A loop phenylalanine, flanked by a glycine and lying near a tryptophan on a strand, is the landmark of this site on a cupin from Cyanobacteriota. The binder is a nanobody (VHH), numbered sequentially along its chain rather than by an antibody scheme. All structures and effects on binding are computed predictions, not measurements.

Target sequence: MSERCLFRFGFIWIRQMSLLPGEATPWHYDLCHRITVVLQGHTLAIEYDDRMPTKNVTYKPVQIDWDKPSAHLHRAVNSSSEFYEELTIFFLDRPGLNPQPR

Starting nanobody: QVQLVESGGGLVQAGGSLRLSCTASGYTKSFPAMAWYRQAPGKERELVAAISIDGITRYADSVKGRFTISRDNTKNTVSLQMDSLKPEDTAVYYCNAISLEFSLSGDNVFWGQGTQVTVSS

In silico complex, binder last:
């Protein structure tokens, strides 16, 4: 997995992230309000740390989604043979969620 | 382990001033954003003021002109100067910090334990 900040000004922060085939993000929460823009790739497997089944997600080219905060510990796996790349636009002046008790 | 510790709360008369401070430990970079929230009994937690890593600020309308947020990025400290205090400012005040790195697996939004501010008339 590769990640970097592409842009920051005030409460707007834009992160680029990419996954080679078979790569995964670390286990994490998504506790901030954000927009996700899929730049490359079509498929991710979303794995959860508990009893929830793996969710397979397919994306359209340049798919843009508003993502509300989620307190579920998870990771994204590039289960395809193609390069995956996304941008995430964070809105830092909004309340996030506390993580669930561990 | 990121920990946020608030200080500076207390009892003050209306028209008075307090300065809150919050220091983060366990994080070696500067947070993209830090903020103060407050919660009065029976109410939802609300944003009071926020400050970005580059010093851009936001304030709730109810505190504009009376409160000033500032931060020290090298010490990961955020402060709230509260002037012209009113009884309606009475609440528990919470420090907040946001991290966006995947390398901090688990928590991306951090909260302090809170400090009580009580403004008597």
């Amino acid at each position: 997995m590769s990640e970097r900040c592409l842009f920051r000004f005030g409460f707007i922060w834009i992160r680029q992230m990419s996954l080679l085939p078979g790569e995964a993000t670390p286990w994490h929460y998504d506790l901030c309000h954000r927009i996700t823009v899929v730049l490359q790739g079509h498929t991710l497997a979303i794995e959860y740390d508990d009893r929830m089944p793996t969710k397979n997600v397919t994306y359209k080219p340049v798919q843009i989604d508003w993502d509300k905060p989620s307190a579920h510990l998870h990771r994204a796996v590039n289960s395809s043979s193609e390069f995956y790349e996304e941008l995430t636009i964070f809105f830092l002046d909004r309340p996030g969620l506390n993580p669930q008790p561990r | 382990q990121v920990q946020l510790v608030e200080s500076g709360g207390g009892l003050v008369q209306a028209g008075g001033s307090l300065r809150l401070s919050c220091t983060a430990s366990g994080y070696t970079k500067s947070f993209p954003a830090m903020a103060w929230y407050r919660q009065a009994p029976g109410k939802e937690r609300e944003l009071v003021a926020a400050i970005s890593i580059d010093g851009i600020t936001r304030y709730a309308d109810s505190v504009k002109g009376r409160f000033t947020i500032s931060r020290d990025n090298t010490k990961n400290t955020v402060s709230l100067q509260m002037d012209s205090l009113k009884p309606e400012d009475t609440a528990v005040y919470y420090c907040n910090a946001i991290s966006l790195e995947f390398s901090l697996s688990g928590d991306n939004v951090f909260w302090g334990q809170g400090t009580q501010v009580t403004v008597s008339s």

In the starting model, binder A33, A50, S52 and R58 surround target F11. Binder D54 hydrogen-bonds to the backbone of target G10, and binder R58 forms a salt bridge with target D93. In CDR3, I98 and L100 rest on target L92, while F102 covers a patch formed by target M1, E3, R15, T25, P26 and H28. Each candidate mutates the incumbent, the best binder so far, and is compared with it.

## Candidate 1: E101Q

The predicted grip of the E101Q variant on the target neither tightens nor loosens. This CDR3 glutamate only grazes target E3, and glutamine finds no lasting partner, so the charge appears to matter little. The starting design remains the incumbent.

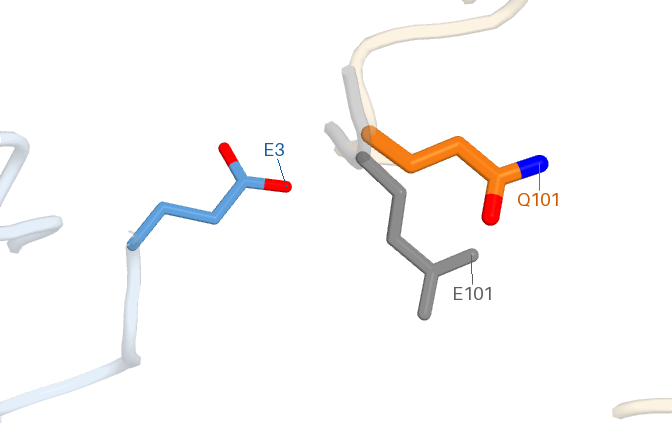
E101Q beside target E3, with the old side chain in gray, the new one in orange and the target in blue. Throughout, dashed lines are the polar contacts of just the one model drawn; some don't hold up in repeat predictions, and the text doesn't count them.

## Candidate 2: P32Q

P32Q is a predicted winner for binding the target. In CDR1, proline lies against target W13, whereas glutamine reaches target R8 and L92, perhaps because it is longer and more flexible. Binder D54 and L100 also gain contact with target F9 and R8, respectively, and binder R58 adds a hydrogen bond to the target D93 backbone. P32Q is carried forward.

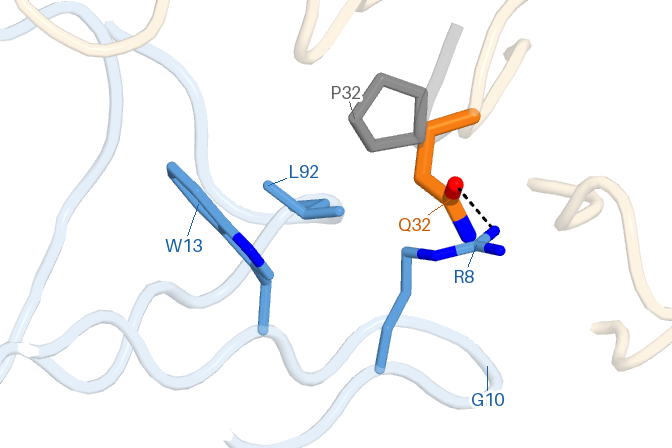
P32Q with target R8, G10, W13 and L92.

## Candidate 3: L100I

With L100I, the modelled association with the target deteriorates sharply. The CDR3 leucine touches target R8, W13 and L92; isoleucine keeps W13 but exchanges the others for F90. The pose shifts, and binder Q32 leaves target R8. Branching nearer the backbone may alter how the loop settles in this particular sequence. The incumbent stands.

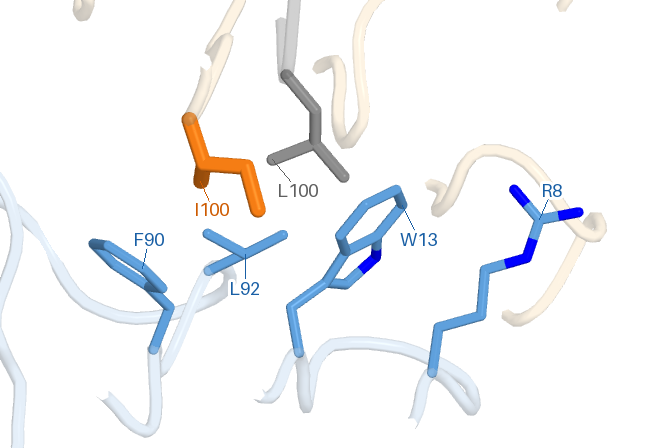
L100I with target R8, W13, F90 and L92.

## Candidate 4: R58W and V109Y

The computed grip of the R58W/V109Y variant loosens greatly. In CDR2, tryptophan meets target F11 but gives up arginine's salt bridge and hydrogen bond to target D93. In CDR3, tyrosine keeps target L31 and trades P95 for C32, and the binder changes pose. Lost charge pairing or added bulk could be responsible, but the mutations are not separated. Neither is kept.

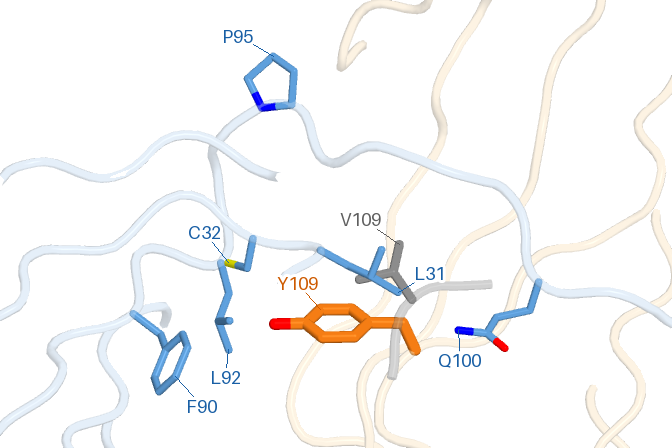
V109Y among target L31, C32, F90, L92, P95 and Q100.

## Candidate 5: L104W

L104W counts as a win for predicted binding. In the incumbent, this CDR3 leucine touches target M1, E3, R15 and P26, on the patch initially covered by binder F102. Tryptophan retains these partners, extends to target M17, T25 and H28, and hydrogen-bonds to E3. A broad indole ring with a polar NH plausibly suits this mix of polar and nonpolar groups. L104W joins P32Q in the incumbent.

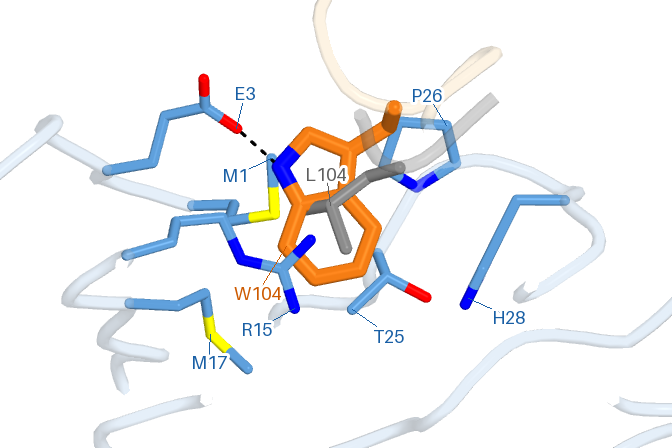
L104W with target M1, E3, R15, M17, T25, P26 and H28.

## Candidate 6: I98H

With I98H, association is predicted to deteriorate. Both side chains at this CDR3 position rest on target L92. In the binder framework, Y37 loses target L97 and moves its hydrogen bond from the backbone of target D93 to that of R94. A polar imidazole may be a poorer partner for leucine, and I98 stays.

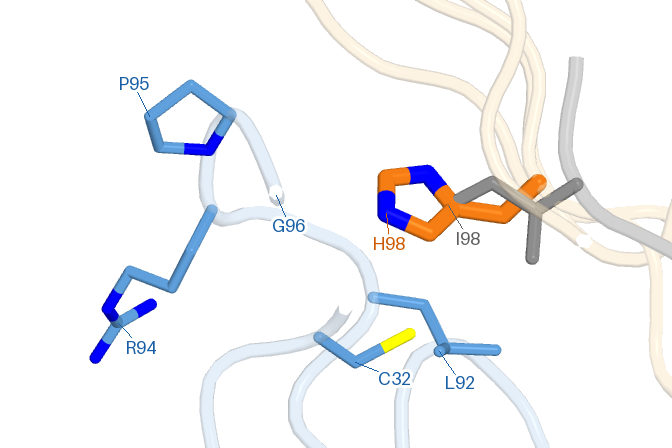
I98H with target C32, L92, R94, P95 and G96.

## Candidate 7: A50R

The expected grip of the A50R variant loosens drastically. This CDR2 alanine sits directly against target F11, and the arginine variant cannot be placed reliably on the target. Crowding by a long, charged side chain is a reasonable inference, although there are no dependable contacts to confirm it.

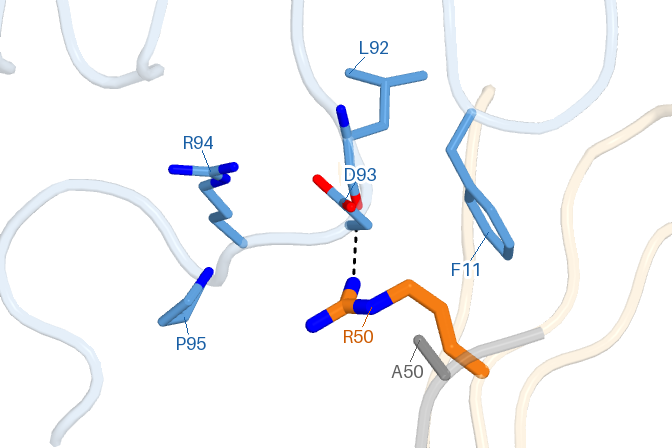
A50R with target F11, L92, D93, R94 and P95.

## Candidate 8: D54K

D54K is a heavy loser for predicted binding. The CDR2 aspartate contacts target F9 and hydrogen-bonds to the G10 backbone, whereas lysine leaves the complex without a trustworthy arrangement. Lysine is longer, oppositely charged and unable to accept a hydrogen bond through its side chain, any of which might disturb this fit.

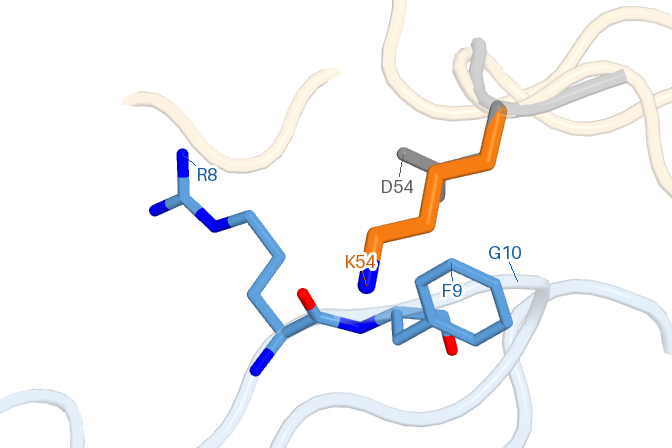
D54K, with the variant laid onto the incumbent's pose, beside target R8, F9 and G10.

## Candidate 9: W104I

With W104I, the computed association weakens. Isoleucine remains on the same patch and bonds to target E3 through its own backbone, but no longer reaches target R15 or M17. Binder L100 also loses target L92. The smaller side chain appears to cover too little surface, and tryptophan is retained.

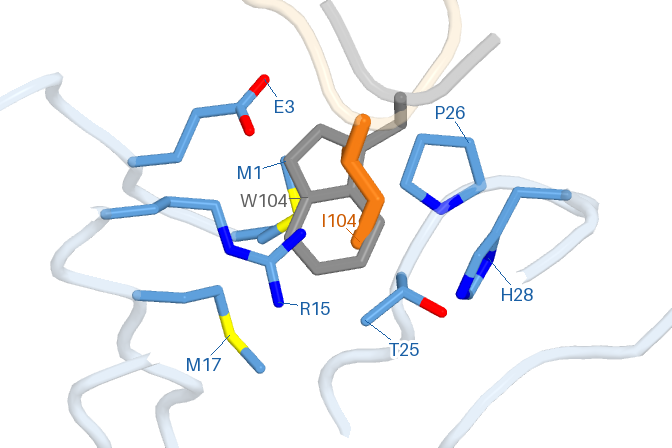
W104I with target M1, E3, R15, M17, T25, P26 and H28.

## Candidate 10: A50Y

The modelled grip of the A50Y variant slackens greatly. Tyrosine keeps target F11, adds L92 and D93, and hydrogen-bonds to the G10 backbone. However, binder A33 and S52 both lose target F11, and binder Q32 loses target L92. Together with A50R, this suggests that a large residue here spoils the fit of its neighbours, even when it makes new contacts itself.

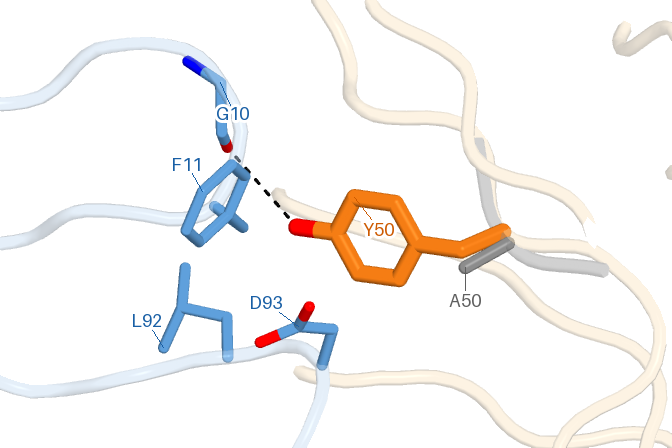
A50Y with target G10, F11, L92 and D93.

## Candidate 11: I98Y

I98Y is a predicted loser for binding. Tyrosine preserves contact with target L92 and adds C32, and binder D107 gains a salt bridge to target R102. Against these gains, binder L100 comes away from target L92. The ring may fit this shared surface less well than isoleucine, though the contacts alone do not settle the cause.

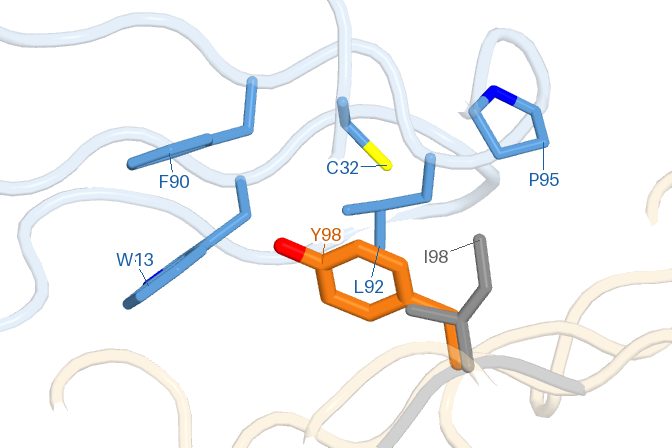
I98Y with target W13, C32, F90, L92 and P95.

## Candidate 12: S52I

With S52I, the predicted association deteriorates severely. The CDR2 serine lies against target G10 and F11, and the variant has no reliable docking geometry. Glycine allows a close approach to the target backbone, which probably leaves too little room for a branched isoleucine.

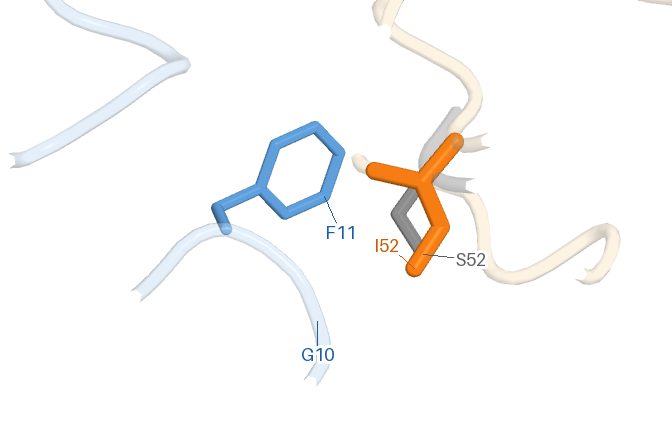
S52I with target G10 and F11.

## Candidate 13: I98K

The grip of the I98K variant is predicted to loosen greatly. Lysine keeps target L92, adds C32 and hydrogen-bonds to the backbones of L92 and R94. Despite further gains around target G96, binder I56 loses target F11, binder Y37 loses target L97, and binder R58 loses its bond to the target D93 backbone. Satisfying the new charged group may come at the expense of the established interface.

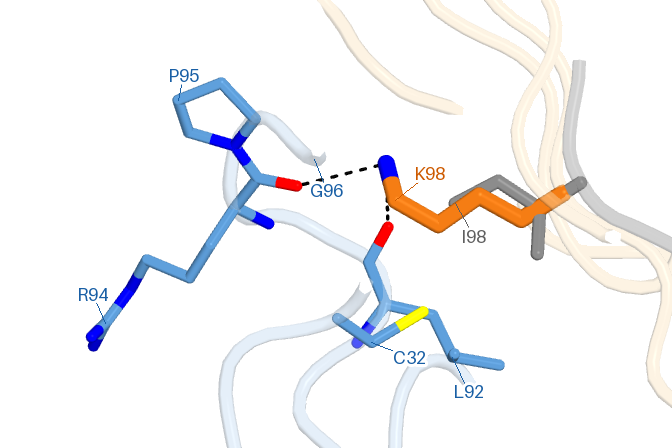
I98K with target C32, L92, R94, P95 and G96.

## Candidate 14: S103V

S103V counts as a loss for computed binding. The CDR3 serine has no persistent partner, while valine reaches target W13. Meanwhile, binder L100 loses target L92, and binder Y37 loses target L97 and shifts its hydrogen bond from the target D93 backbone to that of R94. The added hydrophobic contact apparently does not repay these rearrangements.

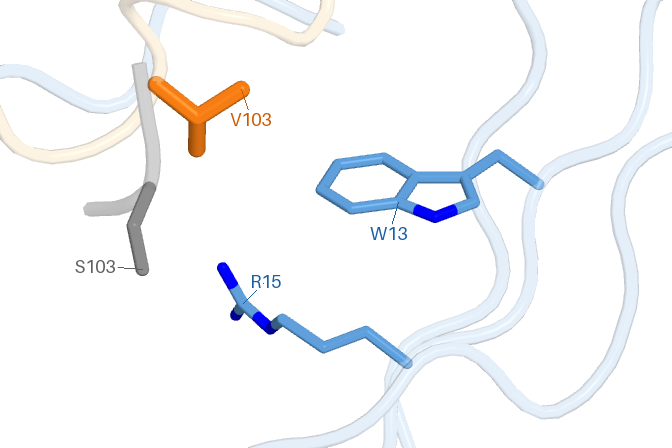
S103V with target W13 and R15, with the old binder laid onto the new pose.

## Candidate 15: D54V and S103N

With D54V and S103N, the modelled association falls off steeply. Valine only brushes target G10, losing aspartate's hydrogen bond there and its contact with target F9. Neither serine nor asparagine at binder position 103 engages the target steadily. The contacts point toward D54V as the cause, but this pair does not isolate it.

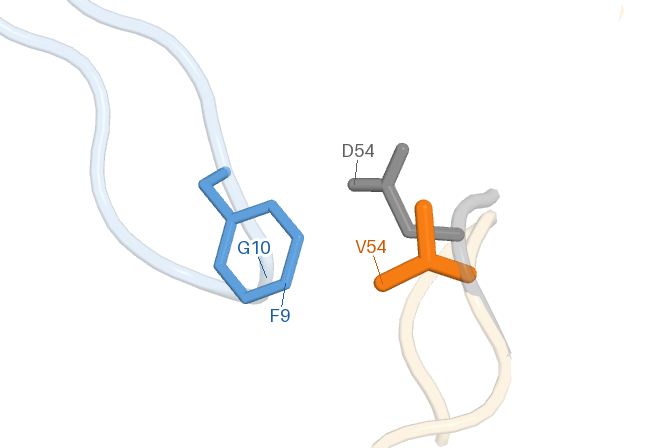
D54V with target F9 and G10.

## Candidate 16: W104H

The predicted grip of the W104H variant loosens. Histidine maintains no stable target contact, giving up both tryptophan's broad coverage and its hydrogen bond to target E3. As with isoleucine, reduced size is a plausible explanation, and aromatic character alone seems insufficient.

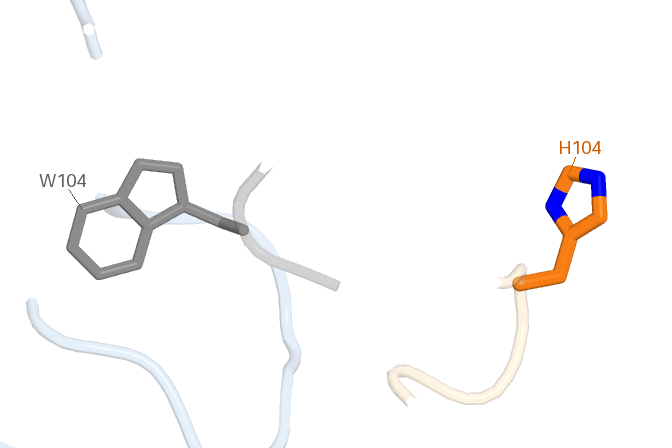
W104H, with the old binder laid onto the new pose and no target residue near enough to be drawn.

## Candidate 17: D54S and L100I

The D54S/L100I pair is a major loser for predicted binding. In the incumbent, these positions engage target F9 and G10 and target R8, W13 and L92, respectively. The variant's placement is too uncertain to show which contacts survive or to divide the loss between the mutations.

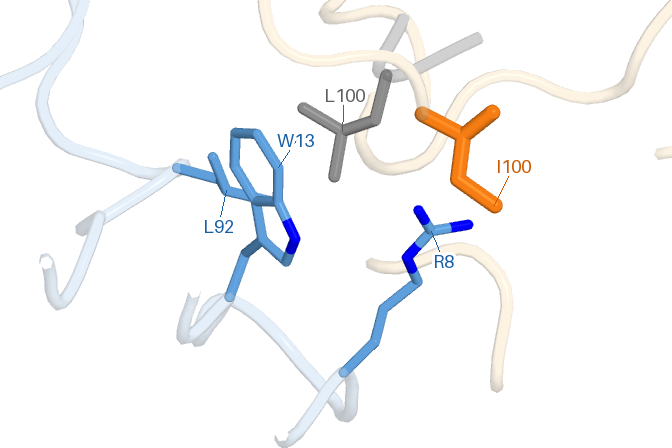
L100I, with the variant laid onto the incumbent's pose, beside target R8, W13 and L92.

## Candidate 18: D54M

With D54M, association is expected to deteriorate greatly. Methionine still touches target F9 but lacks the hydrogen bond to the G10 backbone, and binder L100 loses target R8. In keeping with the other replacements at position 54, this suggests a need for aspartate's short carboxylate. The incumbent still carries only P32Q and L104W.

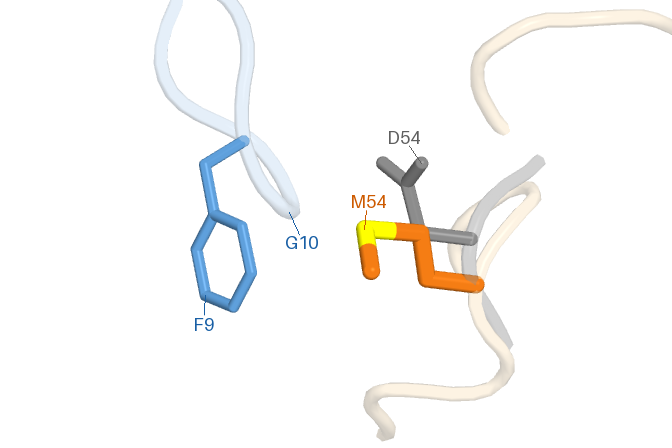
D54M with target F9 and G10.

## Candidate 19: L100I and V109G

The predicted grip of the L100I/V109G variant tightens. Isoleucine holds target R8 and W13 while releasing L92. Glycine only skims target L31, where valine had rested on both L31 and P95. Elsewhere, binder A33 regains target L92, framework R45 reaches target P99, and binder S105 forms a backbone-to-backbone hydrogen bond with target Y29.

Glycine may give CDR3 the freedom to accommodate isoleucine, which fared badly before. However, V109G is never tried alone, and L100I alone was tried before L104W was present, so the credit belongs to the pair. Both mutations are kept.

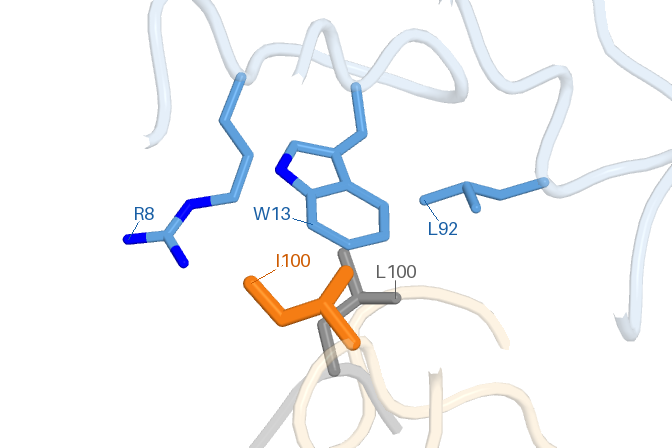
L100I with target R8, W13 and L92.

## What the target wants from a binder

The best design is candidate 19, carrying P32Q, L100I, L104W and V109G. Its interface is modelled with confidence, and its predicted binding is far better than that of the starting nanobody.

Final nanobody: QVQLVESGGGLVQAGGSLRLSCTASGYTKSFQAMAWYRQAPGKERELVAAISIDGITRYADSVKGRFTISRDNTKNTVSLQMDSLKPEDTAVYYCNAISIEFSWSGDNGFWGQGTQVTVSS

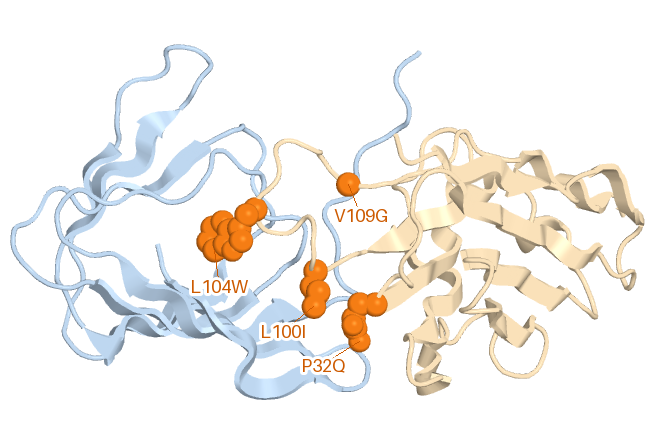
The whole final complex, with the target in pale blue, the binder in pale orange and the side chains that differ from the start as orange spheres.

Around target F9, G10 and F11, the predictions favor small binder residues, A50 and S52, with D54 bonding to the target backbone. Along the target loop from L92 to L97, they favor aliphatic I98 in the binder, accompanied by Y37 and R58, which bond to target D93. Binder Q32 spans target R8 and L92. The broad patch around target E3, R15 and H28 is best served by tryptophan at binder position 104, among the residues tried. Binder I100, against target R8 and W13, is favored only in the design that also has G109.

The predictions argue against bulk at binder positions 50 and 52, replacement of D54, rings or positive charge at 98, and smaller side chains at 104. They also disfavor valine at 103 and large aromatics introduced together at 58 and 109. A new contact is best judged alongside what the rest of the interface gives up to make it.